Mutating an antibody Fv against a Bacillota RNA-binding protein

Target sequence: MIRPGSIVRPTAGQDQDRYFVVQSVEGCWVQLSDGRKRKLEHPKRKKLCHIQETGAVLEAAVTTNKQLRKALNSLGFVRTR

Starting Fv: VH: EVQLQQSGPELVKPGASVKISCKASGYTFTDHAMNWVKQSPEKSLEWIGEMDPGTGETTYNQNFKAKATLTVDQSSSTAYMQLKSLTSEDSAVYYCARIGIKPGFLRLLVMDVWGTGTTVTVSS VL: DIQMTQSPASLSASVGATVTITCRTSENITNLLAWYQQRQGKSPQLLVYAASNLADGVPSRFSGSGSGTQYSLKINSLQSEDVARYYCQHFFIKPYTFGGGTQLEIK

Modelled complex:
């Protein structure tokens, strides 16, 4: 189930080979950030149906872009291209 | 101690249905998703699907959508899988497996506890 | 679906040997890979999660490694009780598919 803290991949579009952390879920929409190009201050908005959930979830709220990058890097959530 | 006790072996005829139970103990049933896995006589493993007893959500492997139905009874901490329209190809050992959450900076999903297994034999 | 190619399919080695089992994936699974041991007539048991983390109670002679699309399980100082079938599985994107398995025997 996708919730704040979920680590996800977009299914299509220019971001399909990037990984993001879900910041919020509102209806069929999610706000995504990766602490890189999509920083916490300027998240990307995506439809729920355009993302895929991974088996990793942040345990606690992330308050800095450094923490967010650290979380994504710890398991190799890096751009494959 | 976390345990998943499955129902006993089933010998059934083609075309029948079977309902396999998986009784959970030693943890809060609604905190962990339950997965189901088929092990063929050739020992290959196939992921069947997941039931989240906390939300009621199910996800099925496309190959099993027409075959399996996953349900739970929260009051008895029991997960069920019904298999319908059985054929000899459905003869297998079926496992339930809990999705565990490894603590730390990241919550990592893993099948950390497996059930005892239920052998289903479909005889012609 | 993510394809998991496990090799070798079977393996025979002497007590005390070091053996390595590999799992190749059709796409990057971000280290979200587990290894299981299934002894004859028993349920699978978790050995390794997230590619390299040993599950509780697993002897330190077991280790996991890898990243991206290639992962390995290594068993040092092989013991007779290590006779089992070994599987990899990913936890990246559903369905959570398995490798074909490796049967380990002692010669």
């Amino acid at each position: 189930m996708i919730r704040p803290g979920s680590i996800v991949r977009p299914t299509a579009g220019q971001d399909q080979d990037r990984y993001f952390v879900v910041q919020s879920v509102e209806g069929c929409w999610v706000q995504l950030s990766d602490g890189r190009k999509r920083k916490l201050e300027h998240p990307k908005r995506k439809k729920l149906c355009h993302i895929q959930e991974t088996g990793a979830v942040l345990e606690a709220a992330v308050t800095t872009n450094k923490q967010l990058r650290k979380a994504l890097n710890s398991l190799g959530f890096v751009r494959t291209r | 101690e976390v345990q998943l006790q499955q129902s006993g072996p089933e010998l059934v005829k083609p075309g029948a249905s079977v309902k396999i139970s998986c009784k959970a103990s030693g943890y809060t049933f609604t905190d962990h998703a339950m997965n189901w896995v088929k092990q063929s006589p050739e020992k290959s493993l196939e992921w069947i699907g997941e039931m989240d007893p906390g939300t009621g959500e199910t996800t099925y492997n496309q190959n099993f959508k027409a075959k399996a139905t996953l349900t739970v009874d929260q009051s008895s901490s029991t997960a069920y899988m019904q298999l319908k329209s059985l054929t000899s190809e459905d003869s297998a050992v079926y496992y339930c497996a809990r999705i565990g959450i490894k603590p730390g900076f990241l919550r990592l999903l893993v099948m950390d506890v497996w059930g005892t297994g239920t052998t289903v034999t479909v005889s012609s | 679906d993510i394809q998991m190619t496990q090799s070798p399919a079977s393996l025979s080695a002497s007590v005390g040997a070091t053996v390595t089992i590999t799992c190749r994936t059709s796409e990057n699974i971000t280290n979200l890979l587990a290894w299981y041991q299934q002894r004859q007539g028993k349920s699978p048991q978790l050995l390794v999660y997230a590619a390299s983390n040993l599950a509780d109670g697993v002897p330190s002679r077991f280790s996991g490694s890898g990243s991206g699309t290639q992962y390995s399980l290594k068993i040092n100082s092989l013991q007779s009780e290590d006779v089992a079938r070994y599987y990899c599985q990913h936890f990246f994107i559903k369905p959570y598919t398995f490798g074909g398995g490796t049967q380990l025997e002692i010669k």

The site centers on target residues Q52 to A60, a stretch of strand and loop. Around it lie M1, R3, I7, R9 and Y19, the helical A71, S74 and L75, and the loop residues G76, F77 and T80. Numbering is sequential along each chain, and antibody residues are marked heavy or light. Every structure and binding outcome here is computed, and none is measured. The starting Fv, which the prediction cannot place reliably on the target, is the first parent sequence.

Heavy L106I with light N31A/F91Y is predicted to boost binding greatly. The Fv now has a defined position, with heavy I106 in CDR-H3 against the hydrophobic target residues L58 and L75. Light Y91 in CDR-L3 rests on target G55 and hydrogen-bonds to it backbone to backbone, while light A31 makes no lasting contact. The individual contributions cannot be separated, and all three mutations enter the parent sequence.

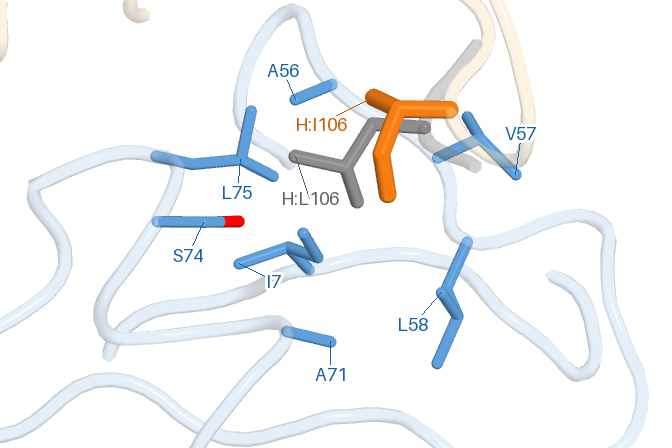
Heavy L106I near target L58 and L75, with the old side chain gray, the new one orange and target residues blue. Only one of the repeated predictions is pictured each time, with dashes for its possible hydrogen bonds; only those that persist from model to model count as bonds in the text.

Light T30A/Y91R/Y96S ranks worse. In CDR-L1, light T30 touches target Y19 and F77, but the smaller alanine reaches only F77. Light R91 keeps the backbone bond to G55 without the tyrosine's packing, and light S96 loses a faint touch there. CDR-H3 also gives up packing on target V57, E59 and A60, suggesting a generally looser fit. The parent sequence stays.

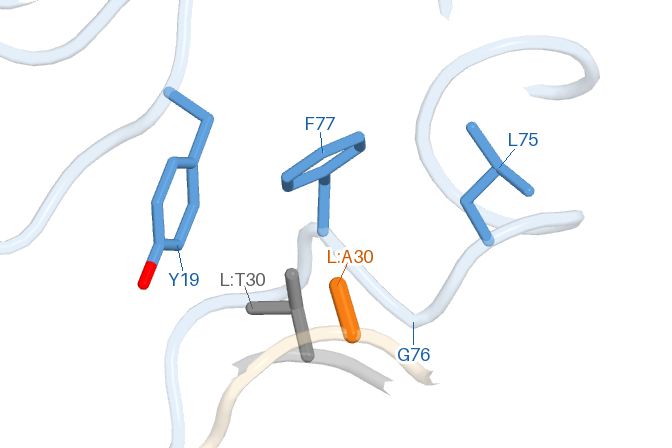
Light T30A beside target Y19 and F77.

With heavy L108N and light Y96A, computed binding goes down sharply, and the complex can no longer be placed with confidence. In the parent sequence, heavy L108 lies against target A56 and light Y96 grazes G55. A polar amide and a methyl group may cover this small-residue surface poorly. Neither is kept.

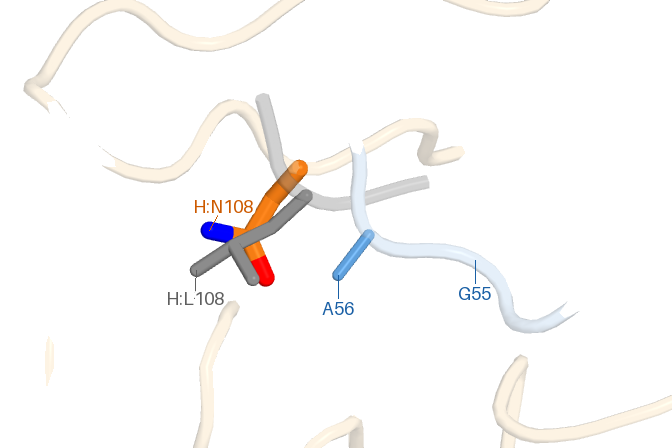
Heavy L108N near target G55 and A56.

Heavy E57K with light L32K/F92L is a far poorer predicted binder and is dropped. No reliable arrangement emerges, so only the old contacts offer clues. Heavy E57 in CDR-H2 touches target M1, light L32 covers G55 and A56, and light F92 spreads across R9, Y19 and T54. The mutations reverse a charge, put another where nonpolar packing was, and remove a broad ring, any of which could be costly.

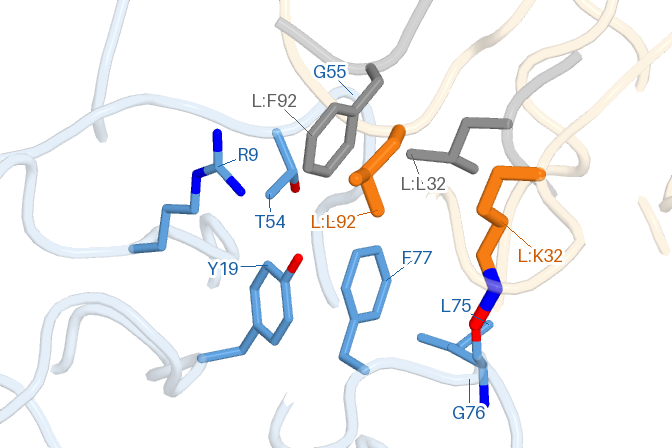
Light F92L and L32K near target R9, Y19, T54 and G55.

Light T30I/L32Y is computed to be strongly unfavorable, leaving the binding geometry uncertain and the parent sequence unchanged. Both side chains grow, one facing target Y19 and F77 and the other G55 and A56. Crowding is a plausible cause, since a partner can sit very close over glycine and alanine.

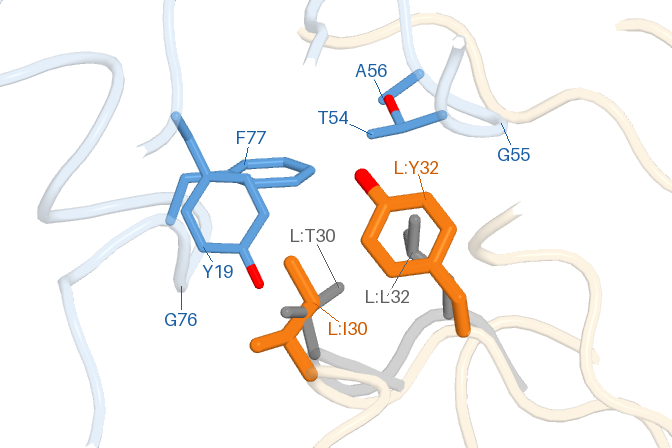
Light L32Y and T30I near target Y19, G55, A56 and F77.

Heavy E57K with light Y91L ranks far worse and is discarded. Heavy K57 leaves target M1, and light L91 only brushes G55, without the backbone bond. Packing on target A56, V57 and E59 also disappears. A flat ring may seat against glycine better than a branched leucine, though the charge reversal could equally be responsible.

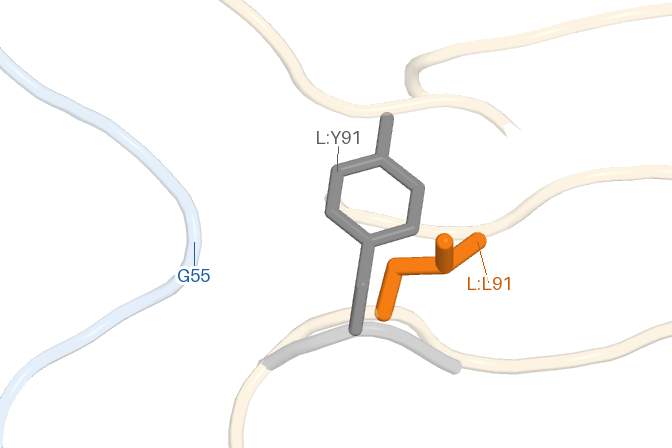
Light Y91L beside target G55.

Computed binding drops steeply for heavy L109V with light T30L/Y96D, and no dependable complex forms. In the parent sequence, which is retained, heavy L109 bonds to the backbone of target G55 and packs on G55 and V57. Valine may be too short for this packing. Light L30 also adds bulk toward Y19 and F77, and light D96 swaps a ring near G55 for a charge.

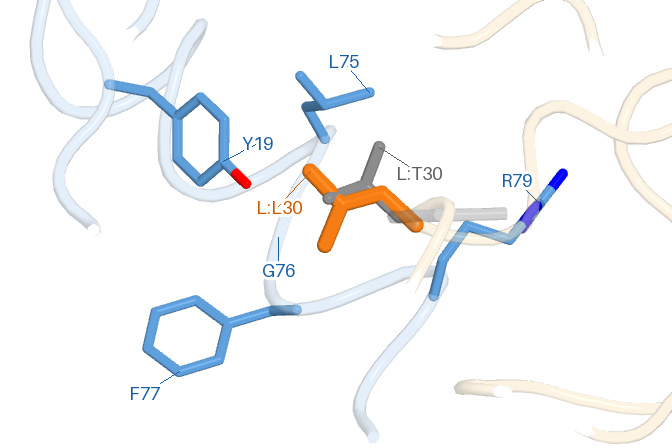
Light T30L near target Y19 and F77.

Heavy T55L with light L32M is predicted to diminish binding and is not adopted. Light M32 still covers target G55 and A56, but heavy L55 loses the threonine's contact with M1. Heavy I106 gains I7 and A56, while packing on Y19, E59 and A60 is lost and heavy E50 nears the like-charged target E53. The Fv seems to shift into a less suitable position.

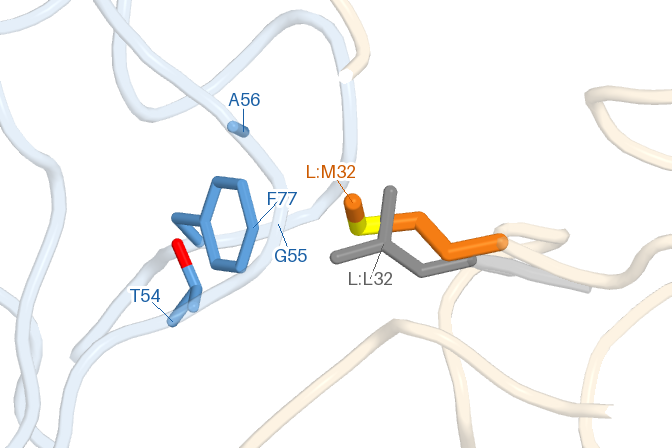
Light L32M near target G55, A56 and F77.

Heavy K102Q/F105L is a better predicted binder. Heavy Q102 still packs on target E59 but gives up the lysine's salt bridge. Heavy L105 keeps the backbone bond to E59 and loses the ring's contact with A60, while neighboring heavy I106 gains A56. CDR-H3 may settle more closely, although these contacts do not fully explain the gain. Both mutations join the parent sequence.

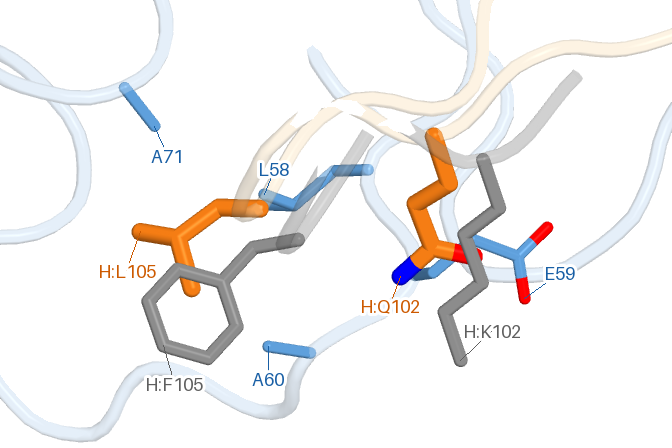
Heavy F105L and K102Q near target E59 and A60.

Heavy E57S with light Y91L/F92K is computed to be very unfavorable and is set aside. Light K92 touches and hydrogen-bonds to target Y19, but lacks the phenylalanine's packing on R9 and T54 and its backbone bond to G55. Light L91 holds its own G55 bond without packing, and heavy S57 leaves M1. CDR-H3 loses contacts with A56, V57 and E59, and heavy E50 again approaches E53. The new hydrogen bond appears to be little compensation.

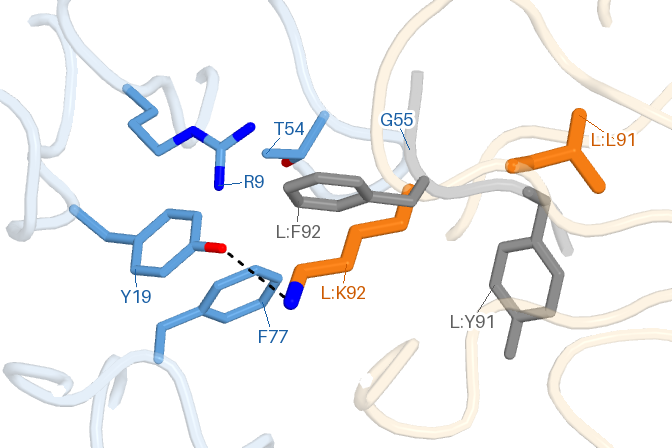
Light F92K and Y91L near target R9, Y19, T54 and G55.

Light Y91L/F92I ranks much worse, with no trustworthy placement, so the parent sequence stands. Both replacements are hydrophobic and the heavy chain is untouched. This suggests that target G55 and the R9, Y19 and T54 patch need the breadth of a ring from at least one of these positions.

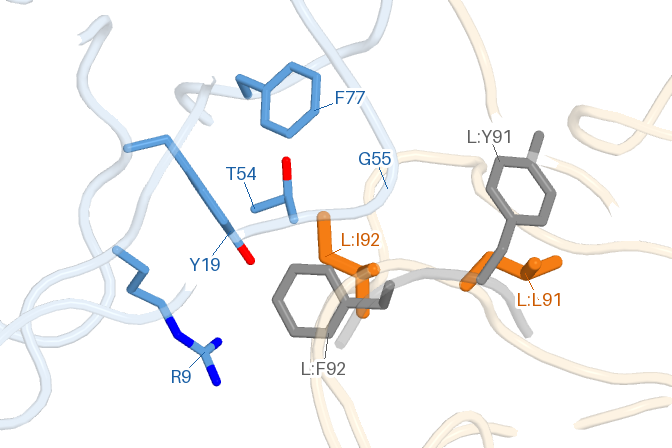
Light F92I and Y91L near target R9, Y19, T54 and G55.

Computed binding goes up with heavy M111I and light T30P, and both are carried forward. Light P30 touches target Y19 and F77 as threonine does, and heavy 111 has no persistent target contact in either form. The contacts leave the gain unexplained. Proline often stacks well on aromatic rings and may stiffen CDR-L1, but heavy I111 could also help by shaping CDR-H3.

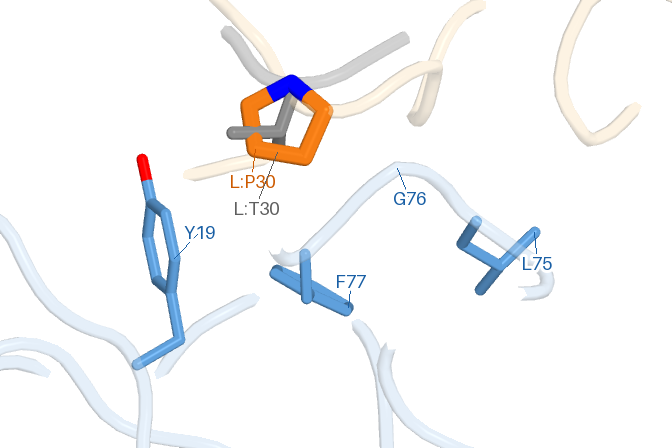
Light T30P beside target Y19 and F77.

Heavy P103L/L109E leaves predicted binding about level, and the parent sequence is kept. Heavy L103 gains a faint touch on target L75. Heavy E109 preserves the backbone bond and packing at G55, but loses V57 and sits near the like-charged E53. Packing on M1, L58 and E59 is lost too. The tolerance is surprising, and may mean that holding G55 matters most for heavy 109.

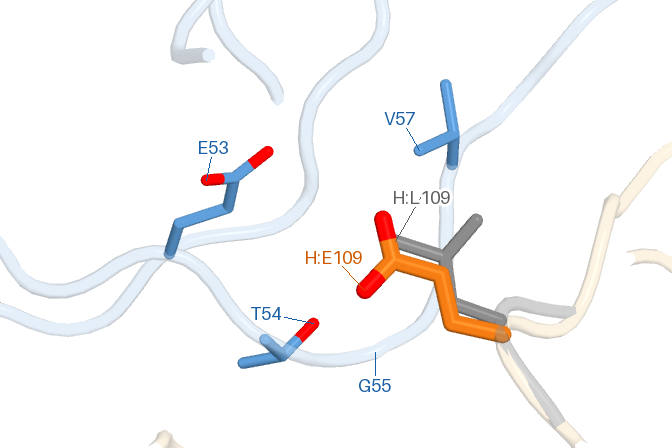
Heavy L109E near target E53, G55 and V57.

Heavy I99A with light I29V ranks about the same and is not taken up. Neither position contacts the target consistently before or after. Light K94 gains a salt bridge to target E53 while heavy L109 loses V57, indirect changes that may offset each other.

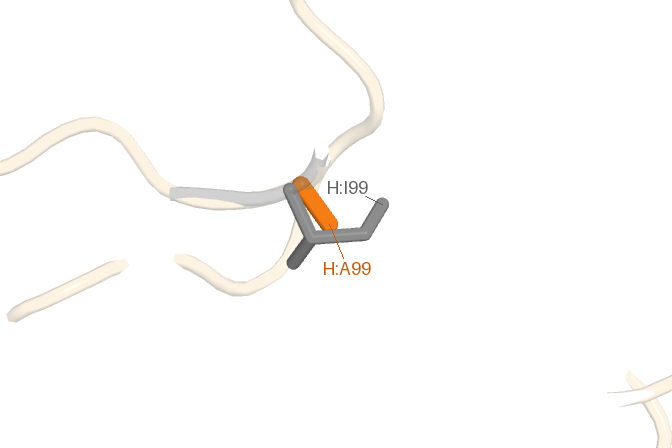
Heavy I99A, with no target residue close enough to be drawn.

Heavy E57T/L108F/L109Y is a poorer predicted binder. Heavy F108 adds target A56 to the leucine's L75 contact, heavy Y109 keeps its hold on G55 and V57, and heavy L105 gains L58. However, heavy T57 loses the glutamate's packing and hydrogen bond to the M1 backbone, and heavy Q102 leaves E59. The extra aromatic packing seems not to repay these losses, and the parent sequence remains.

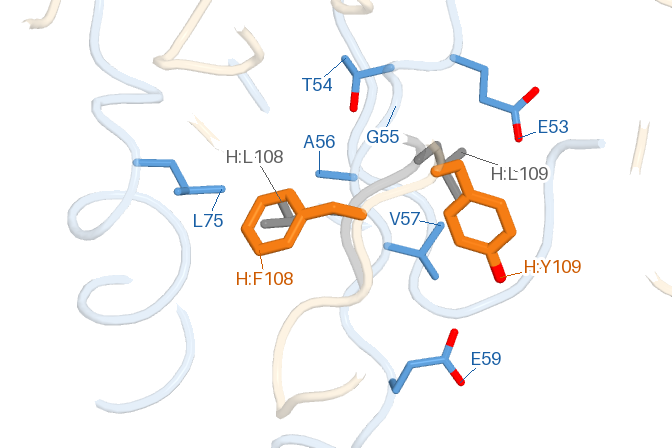
Heavy L109Y and L108F near target G55, A56, V57 and L75.

The best design overall carries heavy K102Q/F105L/L106I/M111I and light T30P/N31A/F91Y. It ranks far better than the start and has a confidently predicted interface.

Final Fv: VH: EVQLQQSGPELVKPGASVKISCKASGYTFTDHAMNWVKQSPEKSLEWIGEMDPGTGETTYNQNFKAKATLTVDQSSSTAYMQLKSLTSEDSAVYYCARIGIQPGLIRLLVIDVWGTGTTVTVSS VL: DIQMTQSPASLSASVGATVTITCRTSENIPALLAWYQQRQGKSPQLLVYAASNLADGVPSRFSGSGSGTQYSLKINSLQSEDVARYYCQHYFIKPYTFGGGTQLEIK

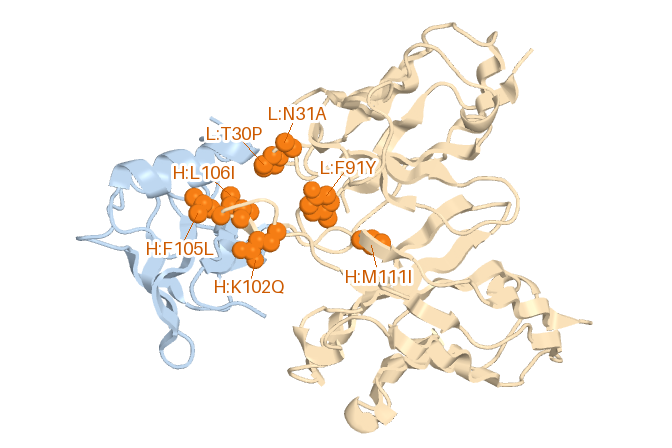
The whole final complex, with the target pale blue, the Fv pale orange and side chains that differ from the start as orange spheres.

The predictions favor a binder that grips this target's backbone: light Y91, light F92 and heavy L109 bond to G55, heavy R107 to V57, and heavy L105 to E59. They favor aliphatic side chains at heavy 106 and 108 against A56, L58 and L75, and rings at light 91 and 92 over G55, R9, Y19 and T54. Compact proline at light 30 suits Y19 and F77, with leucine at light 32 over G55 and A56. At the edges, heavy T55 and E57 hold M1, light I93 meets Q52, and light E27 pairs with R9. Neutral heavy Q102 suffices beside E59.

The changes to avoid, judged from combined mutations, are removing the CDR-L3 rings, adding bulk at light 30 or 32, shrinking heavy 108 or 109, and giving up the M1 contact at heavy 57.